User: The target is crossover junction endodeoxyribonuclease RuvC from Actinomycetota.

Target sequence: MTRILGVDPGLTRCGVGVIDLGRSRKTTLVFVDVIQSPKTAELDARIGSIGDNLEKVIAKFKPDVIAIERVFSQQNLSSVMGTAQVAGVAIFLAHKYKIPMAMHTPTEVKAAVTGSGRAGKAQVGAMVAKLLGLDEVPKPADAADALAIAICQGYRGSNSSTSYTKAQQKWHSAVKSARGKSNR

Starting minibinder: SGPVAEAIRRLLPTMTDDEVIEMKDLMDPGDEYKTPAEIKAYYEEEGDPNPSETVVNYQLLMAEVERREAAQ

A model of the two together, with the target as the first chain:
């Protein structure tokens, strides 16, 4: 029995999903929530509140592994984006509590849950509900996404890639070259 | 369209279907952000230093996804 916390990072809405992975890859829902912070609060208060709530989930459910969805910023590979800041908090908490972590791309998550990296959002949500034995797709979408990330971690294991993909590298290179600032 | 948008326009035809879909999934603001103004607001909320540029590039990406789906 392996307990997995999936994190769908976001400054306004941060999805958290806890599942138990049993024998024969049977998945059982333990907890799901969407941590929200008001858009009008100062950044430090927003990040602090998200961190406090993530820490409460970790303390209560004691996951064996934390899976985080990989974030992307066109402007650079780090982190003017609130999503990347929340991902950083989740990484910090994994370290603080000595819990192994993995990162997965959205395409990896879709492939693990549905068998196709080309699956639509609705297909992913429907498969999450089916795999967890739920009567309906978890709402809001951030909740379903967090559960999908946790399921992906359960199916793919701890050997998940954390490297930037070839597509990401091509995109960043094209943007940098067009600006001319970083291509010396 | 600026030099970044032109670079993305030239890039997209060279990418595989899987690479295009991967970038779409990575850049997708979610179903609640539908209009260009809403998508721009999403990138602003996330701290993007040039959200107008990012919206243009996302629109180019989505047009390419749609073009490839129509060709199938």
């Amino acid at each position: 029995m392996t307990r997995i916390l999936g994190v769908d990072p976001g400054l306004t809405r941060c999805g958290v999903g806890v599942i138990d992975l049993g024998r024969s890859r049977k998945t059982t829902l333990v907890f799901v929530d969407v941590i929200q912070s008001p858009k009008t609060a100062e950044l430090d208060a927003r990040i602090g509140s998200i961190g406090d709530n993530l820490e409460k989930v970790i303390a209560k459910f004691k996951p064996d592994v934390i899976a985080i969805e990989r974030v992307f910023s066109q402007q650079n590979l780090s982190s003017v984006m609130g999503t990347a800041q929340v991902a950083g908090v989740a990484i910090f908490l994994a370290h603080k509590y000595k819990i192994p972590m993995a990162m997965h791309t959205p395409t990896e998550v879709k492939a693990a849950v549905t068998g196709s990296g080309r699956a639509g959002k609705a297909q992913v949500g429907a498969m999450v509900a089916k795999l967890l034995g739920l009567d309906e797709v978890p709402k809001p979408a951030d909740a379903a996404d967090a559960l999908a990330i946790a399921i992906c971690q359960g199916y793919r294991g701890s050997n998940s890639s954390t490297s930037y993909t070839k597509a990401q590298q091509k995109w960043h290179s094209a943007v940098k070259s067009a600006r001319g600032k970083s291509n010396r | 369209s600026g030099p970044v948008a032109e670079a993305i326009r030239r890039l997209l035809p060279t990418m595989t279907d899987d690479e295009v879909i991967e970038m779409k999934d990575l850049m997708d603001p979610g179903d609640e952000y539908k209009t260009p103004a809403e998508i721009k607001a999403y990138y602003e909320e996330e701290g993007d230093p040039n959200p107008s540029e990012t919206v243009v590039n996302y629109q180019l990406l989505m047009a390419e996804v749609e073009r490839r789906e129509a060709a199938q």

None of these binders has been made or assayed, so every structure and binding effect is a prediction.

What happens on changing the binder's glutamate 22 to arginine?

Model: The mutant ranks worse than the starting design, which remains the reference. Glu22, in binder helix 2, lies against the target's Thr165 and hydrogen-bonds to it. Arginine cannot be placed reliably, but it probably loses that bond, since its side chain donates hydrogen bonds where glutamate accepts them.

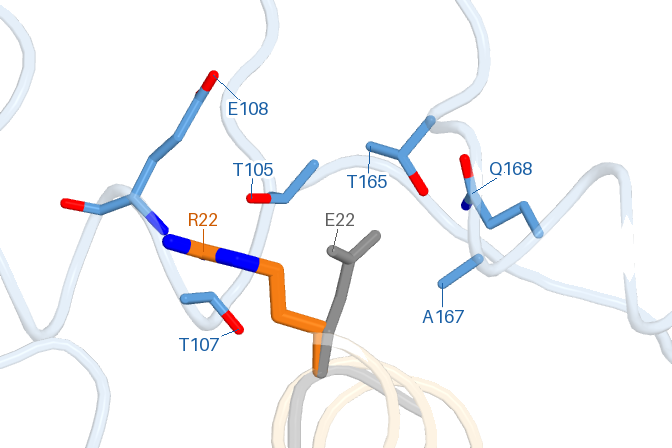
Glutamate 22 to arginine, overlaid on the reference pose near target Thr165, with the old side chain gray, the new one orange and target residues blue. Only one of the repeated predictions is pictured each time, with dashes for its possible hydrogen bonds; only those that persist from model to model count as bonds in the text.

User: And methionine 23 to glutamate?

Model: That is a large predicted loss. Met23, also in helix 2, nestles among the target's Phe72, Ala167, Gln168 and Trp171. The mutant's contacts are uncertain, but burying a charge beside those aromatic rings is likely to be costly.

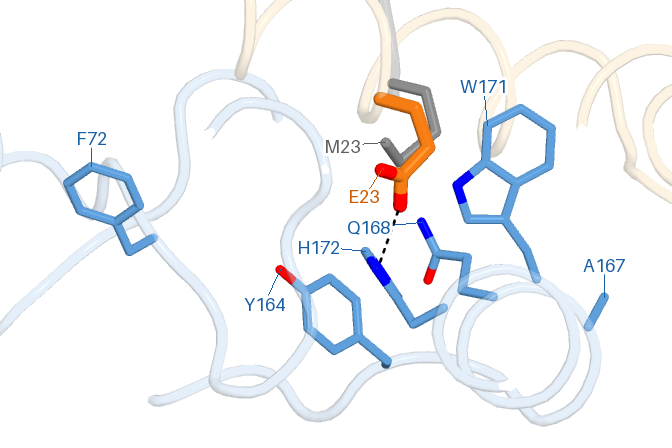
Methionine 23 to glutamate, with target Phe72, Ala167, Gln168 and Trp171.

User: How does leucine 26 to aspartate fare?

Model: It ranks lower. Leu26 extends from helix 2 to the target's Phe72, Pro106 and Gln168. There is no dependable model of the aspartate, though a carboxylate plausibly suits this largely nonpolar patch poorly.

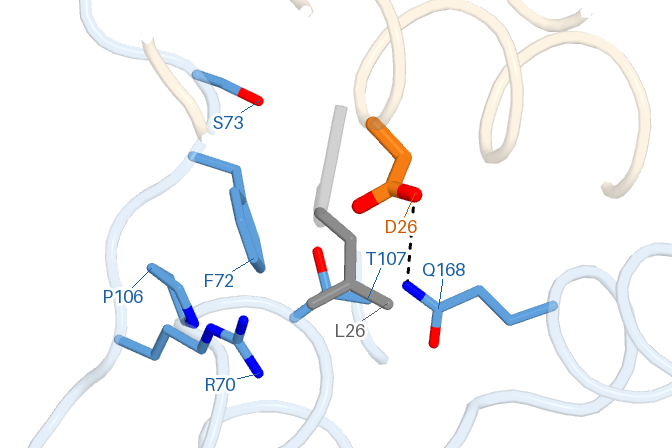
Leucine 26 to aspartate, beside target Phe72, Pro106 and Gln168.

User: What about aspartate 25 to leucine?

Model: The modelled interaction gets weaker. Asp25, in helix 2, rests on the target's Pro106 and forms a salt bridge with its Lys110. Leucine's position is unresolved, but it has no charge to pair with lysine, which may account for the loss.

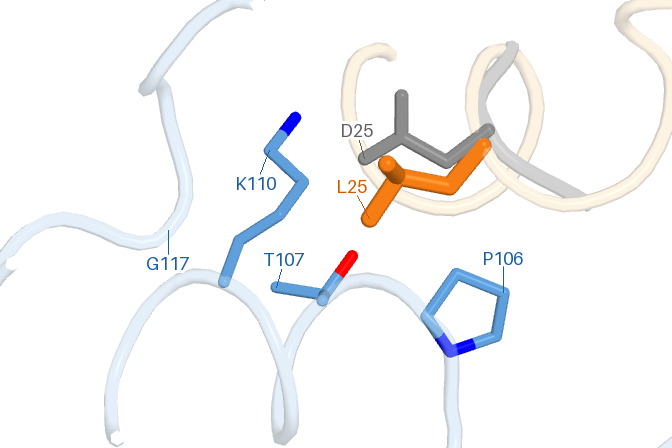
Aspartate 25 to leucine, overlaid on the reference pose near target Pro106 and Lys110.

User: What does leucine 26 to isoleucine do?

Model: It is predicted to be deleterious. Whether the contacts with target Phe72, Pro106 and Gln168 survive is unclear. Isoleucine is similarly hydrophobic but branches closer to the backbone, so shape seems to matter here.

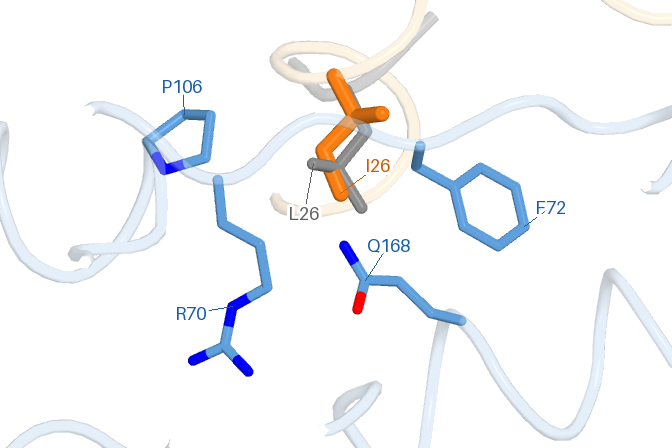
Leucine 26 to isoleucine, with target Phe72, Pro106 and Gln168.

User: And isoleucine 8 to glutamate?

Model: This mutant ranks far worse. Ile8, in binder helix 1, leans on the target's Trp171. Glutamate has no trustworthy placement, and presumably makes a poor substitute for hydrocarbon against the indole ring.

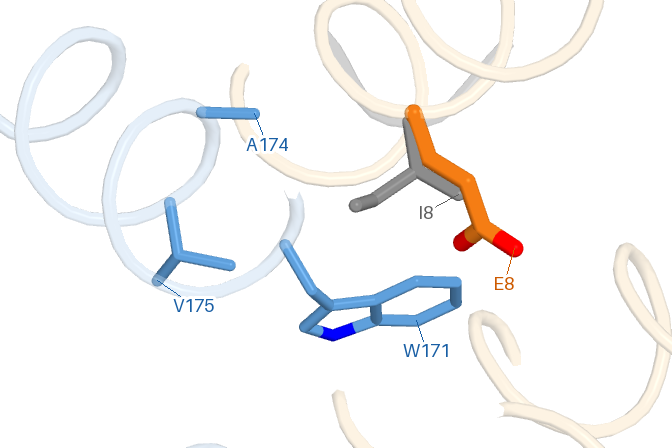
Isoleucine 8 to glutamate, overlaid on the reference pose by target Trp171, Ala174 and Val175.

User: What comes of glutamine 72 to tryptophan?

Model: It gives a predicted gain, and this mutant becomes the reference. Gln72, the binder's C-terminal residue, only grazes the target's Arg118, whereas Trp72 settles against it. A broad aromatic ring is a good partner for arginine's flat, charged group, which may explain the gain.

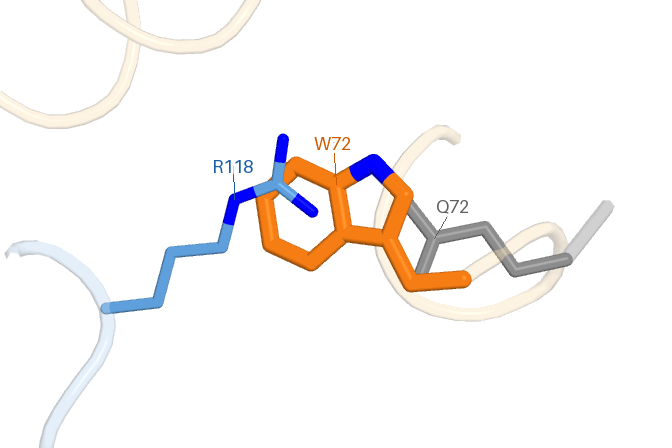
Glutamine 72 to tryptophan, next to target Arg118.

User: With Trp72 carried forward, what about glutamate 19 to serine?

Model: The modelled interaction gets much weaker. Glu19, in helix 2, touches the target's Ala167 and Lys170 and makes a salt bridge with that lysine. The new arrangement is uncertain, but short, neutral serine probably gives up both the reach and the charge pairing.

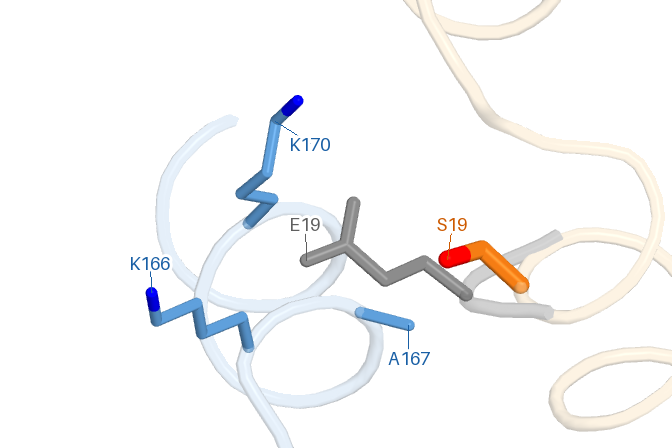
Glutamate 19 to serine, with target Lys166, Ala167 and Lys170.

User: How about leucine 26 to phenylalanine together with glutamate 45 to aspartate?

Model: The pair ranks far lower. In the reference, Leu26 meets target Phe72, Pro106 and Gln168, while Glu45 in helix 3 forms a salt bridge with target Lys39. Phenylalanine might crowd its site and aspartate might fall short of the lysine, but neither is reliably placed and their effects cannot be separated.

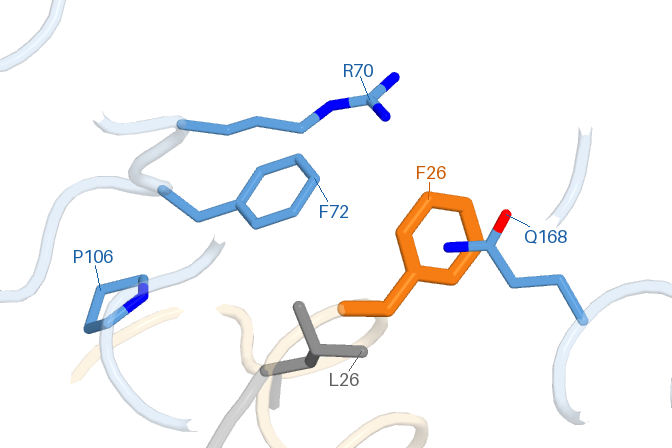
Leucine 26 to phenylalanine, near target Phe72, Pro106 and Gln168.

User: And methionine 23 to tyrosine?

Model: It is predicted to be strongly deleterious. Flexible Met23 fits between target Phe72, Ala167, Gln168 and Trp171, and no clear fit emerges for tyrosine. Since glutamate also fares badly, the site seems to favor a pliable, nonpolar chain.

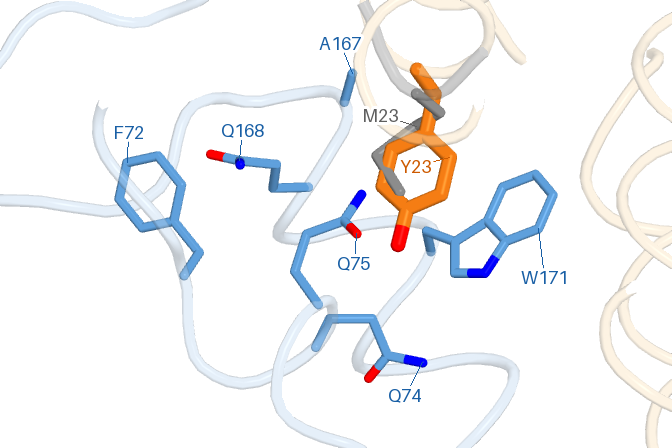
Methionine 23 to tyrosine, among target Phe72, Ala167, Gln168 and Trp171.

User: What is the effect of leucine 11 to arginine?

Model: A large predicted loss follows. Leu11, in helix 1, covers the target's Lys170, Trp171 and Ala174. Arginine's contacts are unknown, but it could disrupt that nonpolar packing while bringing positive charge close to the lysine.

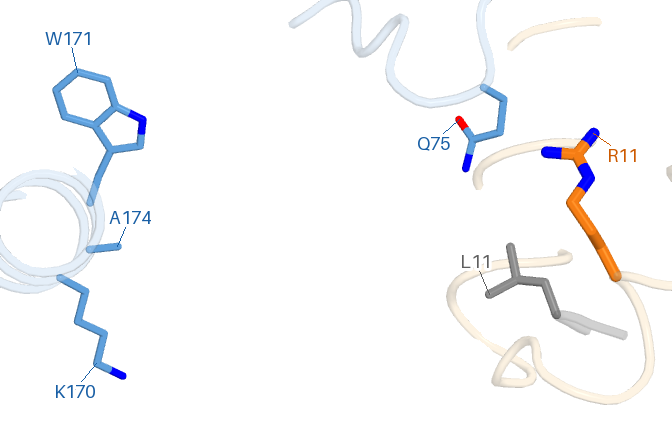
Leucine 11 to arginine, with target Lys170, Trp171 and Ala174.

User: What about aspartate 48 to proline plus glutamate 53 to alanine?

Model: Together they rank far worse. Asp48, in a binder loop, hydrogen-bonds to target Gln75. Glu53, in helix 4, hydrogen-bonds to target Gln74 and pairs with target Arg179. The mutant's geometry is in doubt, but neither new side chain can form such bonds, and proline also constrains the backbone. Either change or both could be responsible.

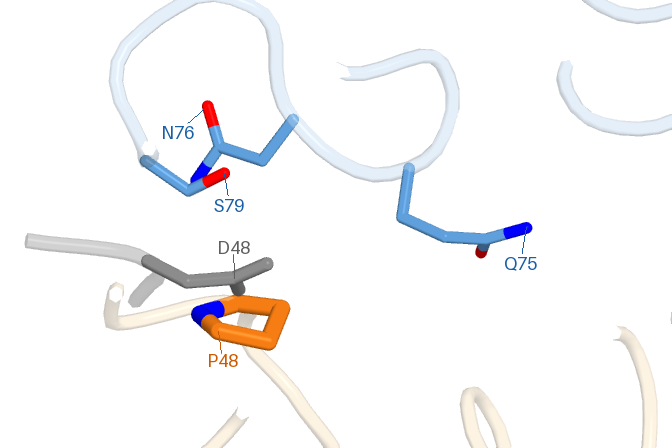
Aspartate 48 to proline, near target Gln75, Asn76 and Ser79.

User: How does aspartate 25 to glutamate compare?

Model: It ranks much lower. In the current reference, Asp25 touches target Pro106, hydrogen-bonds to Thr107 and forms the salt bridge with Lys110. Glutamate keeps the charge but finds no convincing position. Taken with the leucine result, this suggests that both charge and short reach matter.

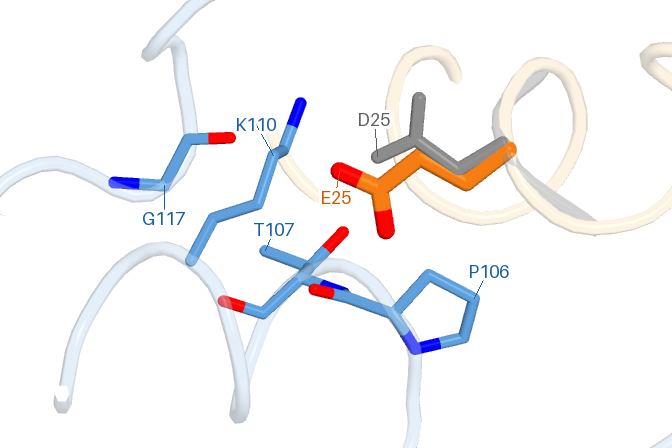
Aspartate 25 to glutamate, overlaid on the reference pose by target Pro106, Thr107 and Lys110.

User: And leucine 26 to arginine with glutamate 53 to methionine?

Model: The modelled interaction becomes far weaker. Arginine would put a long, charged chain where Leu26 meets target Phe72 and Pro106, and methionine would forfeit Glu53's polar links to target Gln74 and Arg179. Both explanations are tentative, because the changes come together and the structure is unreliable.

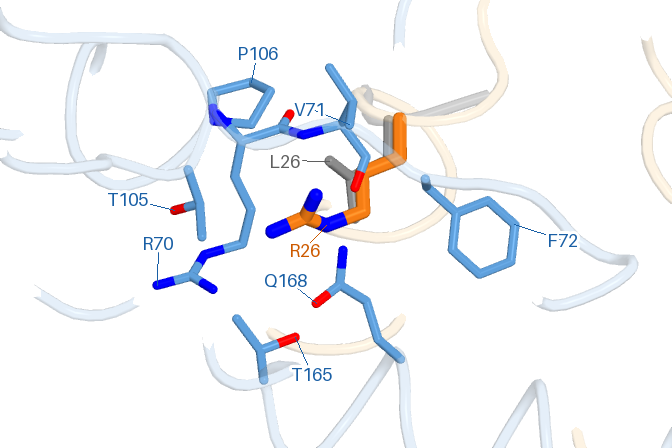
Leucine 26 to arginine, overlaid on the reference pose near target Arg70, Phe72 and Pro106.

User: What about leucine 26 to alanine with asparagine 57 to serine?

Model: This mutant ranks higher and becomes the reference. Ala26 keeps the contact with target Phe72 but gives up Pro106 and Gln168. Ser57, in helix 4, hydrogen-bonds to target Gln74 as asparagine does, without the accompanying packing.

Elsewhere, binder Leu12 and Met15 come to rest on target Trp171, while Met15 leaves target Ala167 and binder Glu53 loses its bond to Gln74. Smaller side chains may let the binder settle differently, but neither change can be credited alone.

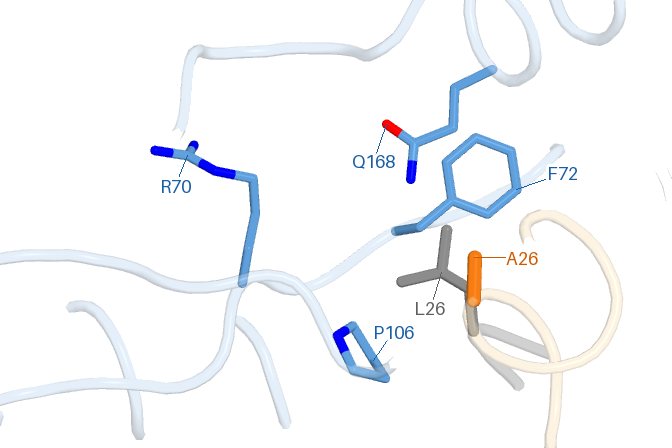
Leucine 26 to alanine, with target Phe72, Pro106 and Gln168.

User: Keeping Ala26, Ser57 and Trp72, what does aspartate 48 to alanine do?

Model: It brings a large predicted loss. Asp48 lies against target Gln75 and hydrogen-bonds to it. Alanine's placement is unsettled, but a methyl group cannot make that bond. This time position 48 changes alone, suggesting that its polar contact helps anchor the loop.

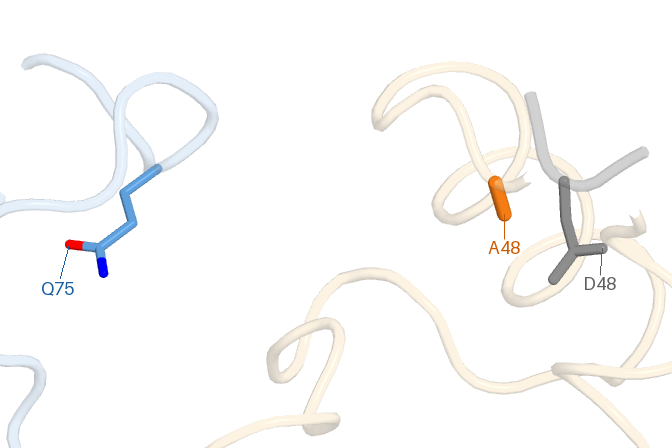
Aspartate 48 to alanine, beside target Gln75.

User: And asparagine 50 to glutamine?

Model: The mutant ranks far worse. Asn50, in the same binder loop, merely brushes target Gln75, and its replacement cannot be located with confidence. The contacts do not explain so large an effect.

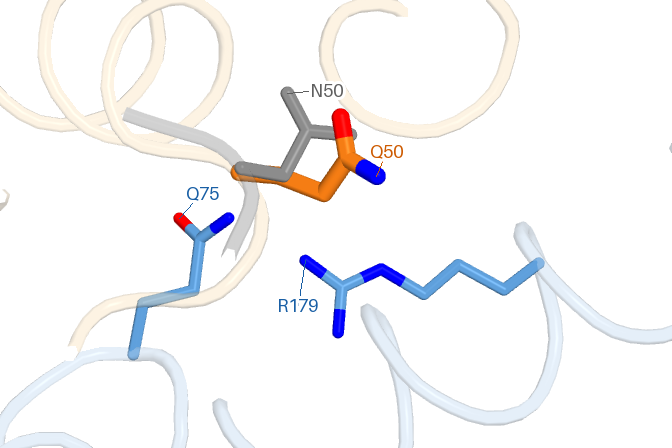
Asparagine 50 to glutamine, with target Gln75 and Arg179.

User: What happens with leucine 61 to alanine?

Model: The change is predicted to be beneficial and joins the reference. Leu61, in helix 4, presses against target Trp171, while Ala61 hardly reaches it, and binder Met15 regains its contact with target Ala167. Less bulk may let neighboring side chains fit better, although the contacts alone do not establish that.

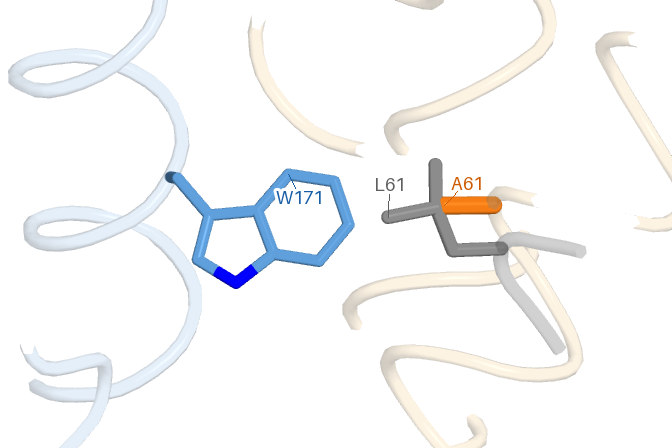
Leucine 61 to alanine, next to target Trp171.

User: Which design ranks best overall?

Model: The one combining leucine 26 to alanine, asparagine 57 to serine, leucine 61 to alanine and glutamine 72 to tryptophan. It ranks far better than the start, and its interface is predicted with confidence.

Final sequence: SGPVAEAIRRLLPTMTDDEVIEMKDAMDPGDEYKTPAEIKAYYEEEGDPNPSETVVSYQLAMAEVERREAAW

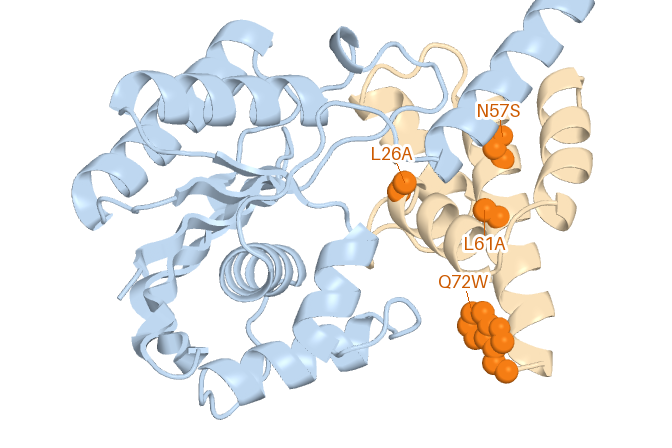
The whole final complex, with the target pale blue, the binder pale orange and side chains that differ from the start as orange spheres.

User: What does this target want from a binder?

Model: The predictions favor a nonpolar core around the target's Trp171 and Phe72, with aliphatic side chains at binder positions 8 and 11 and flexible methionine at 23. Binder Leu12, Met15 and Met27 add contacts there, though no mutant probes them. Small residues are favored at 61 and, as a pair, at 26 and 57, while tryptophan at binder position 72 suits target Arg118.

Around that core, they favor acidic binder residues of suitable length: Glu19 for target Lys170, Glu22 for Thr165, Asp25 for Thr107 and Lys110, and Asp48 for Gln75. Binder Glu45 and Glu53 pair with target Lys39 and Arg179, but their individual importance is unresolved.

They disfavor charges in the core, tyrosine at 23, isoleucine at 26, and removing the acidic groups at 19, 22, 25 or 48. Even conservative changes deserve caution, since lengthening the binder's Asp25 or Asn50 by a single methylene brings a large predicted loss.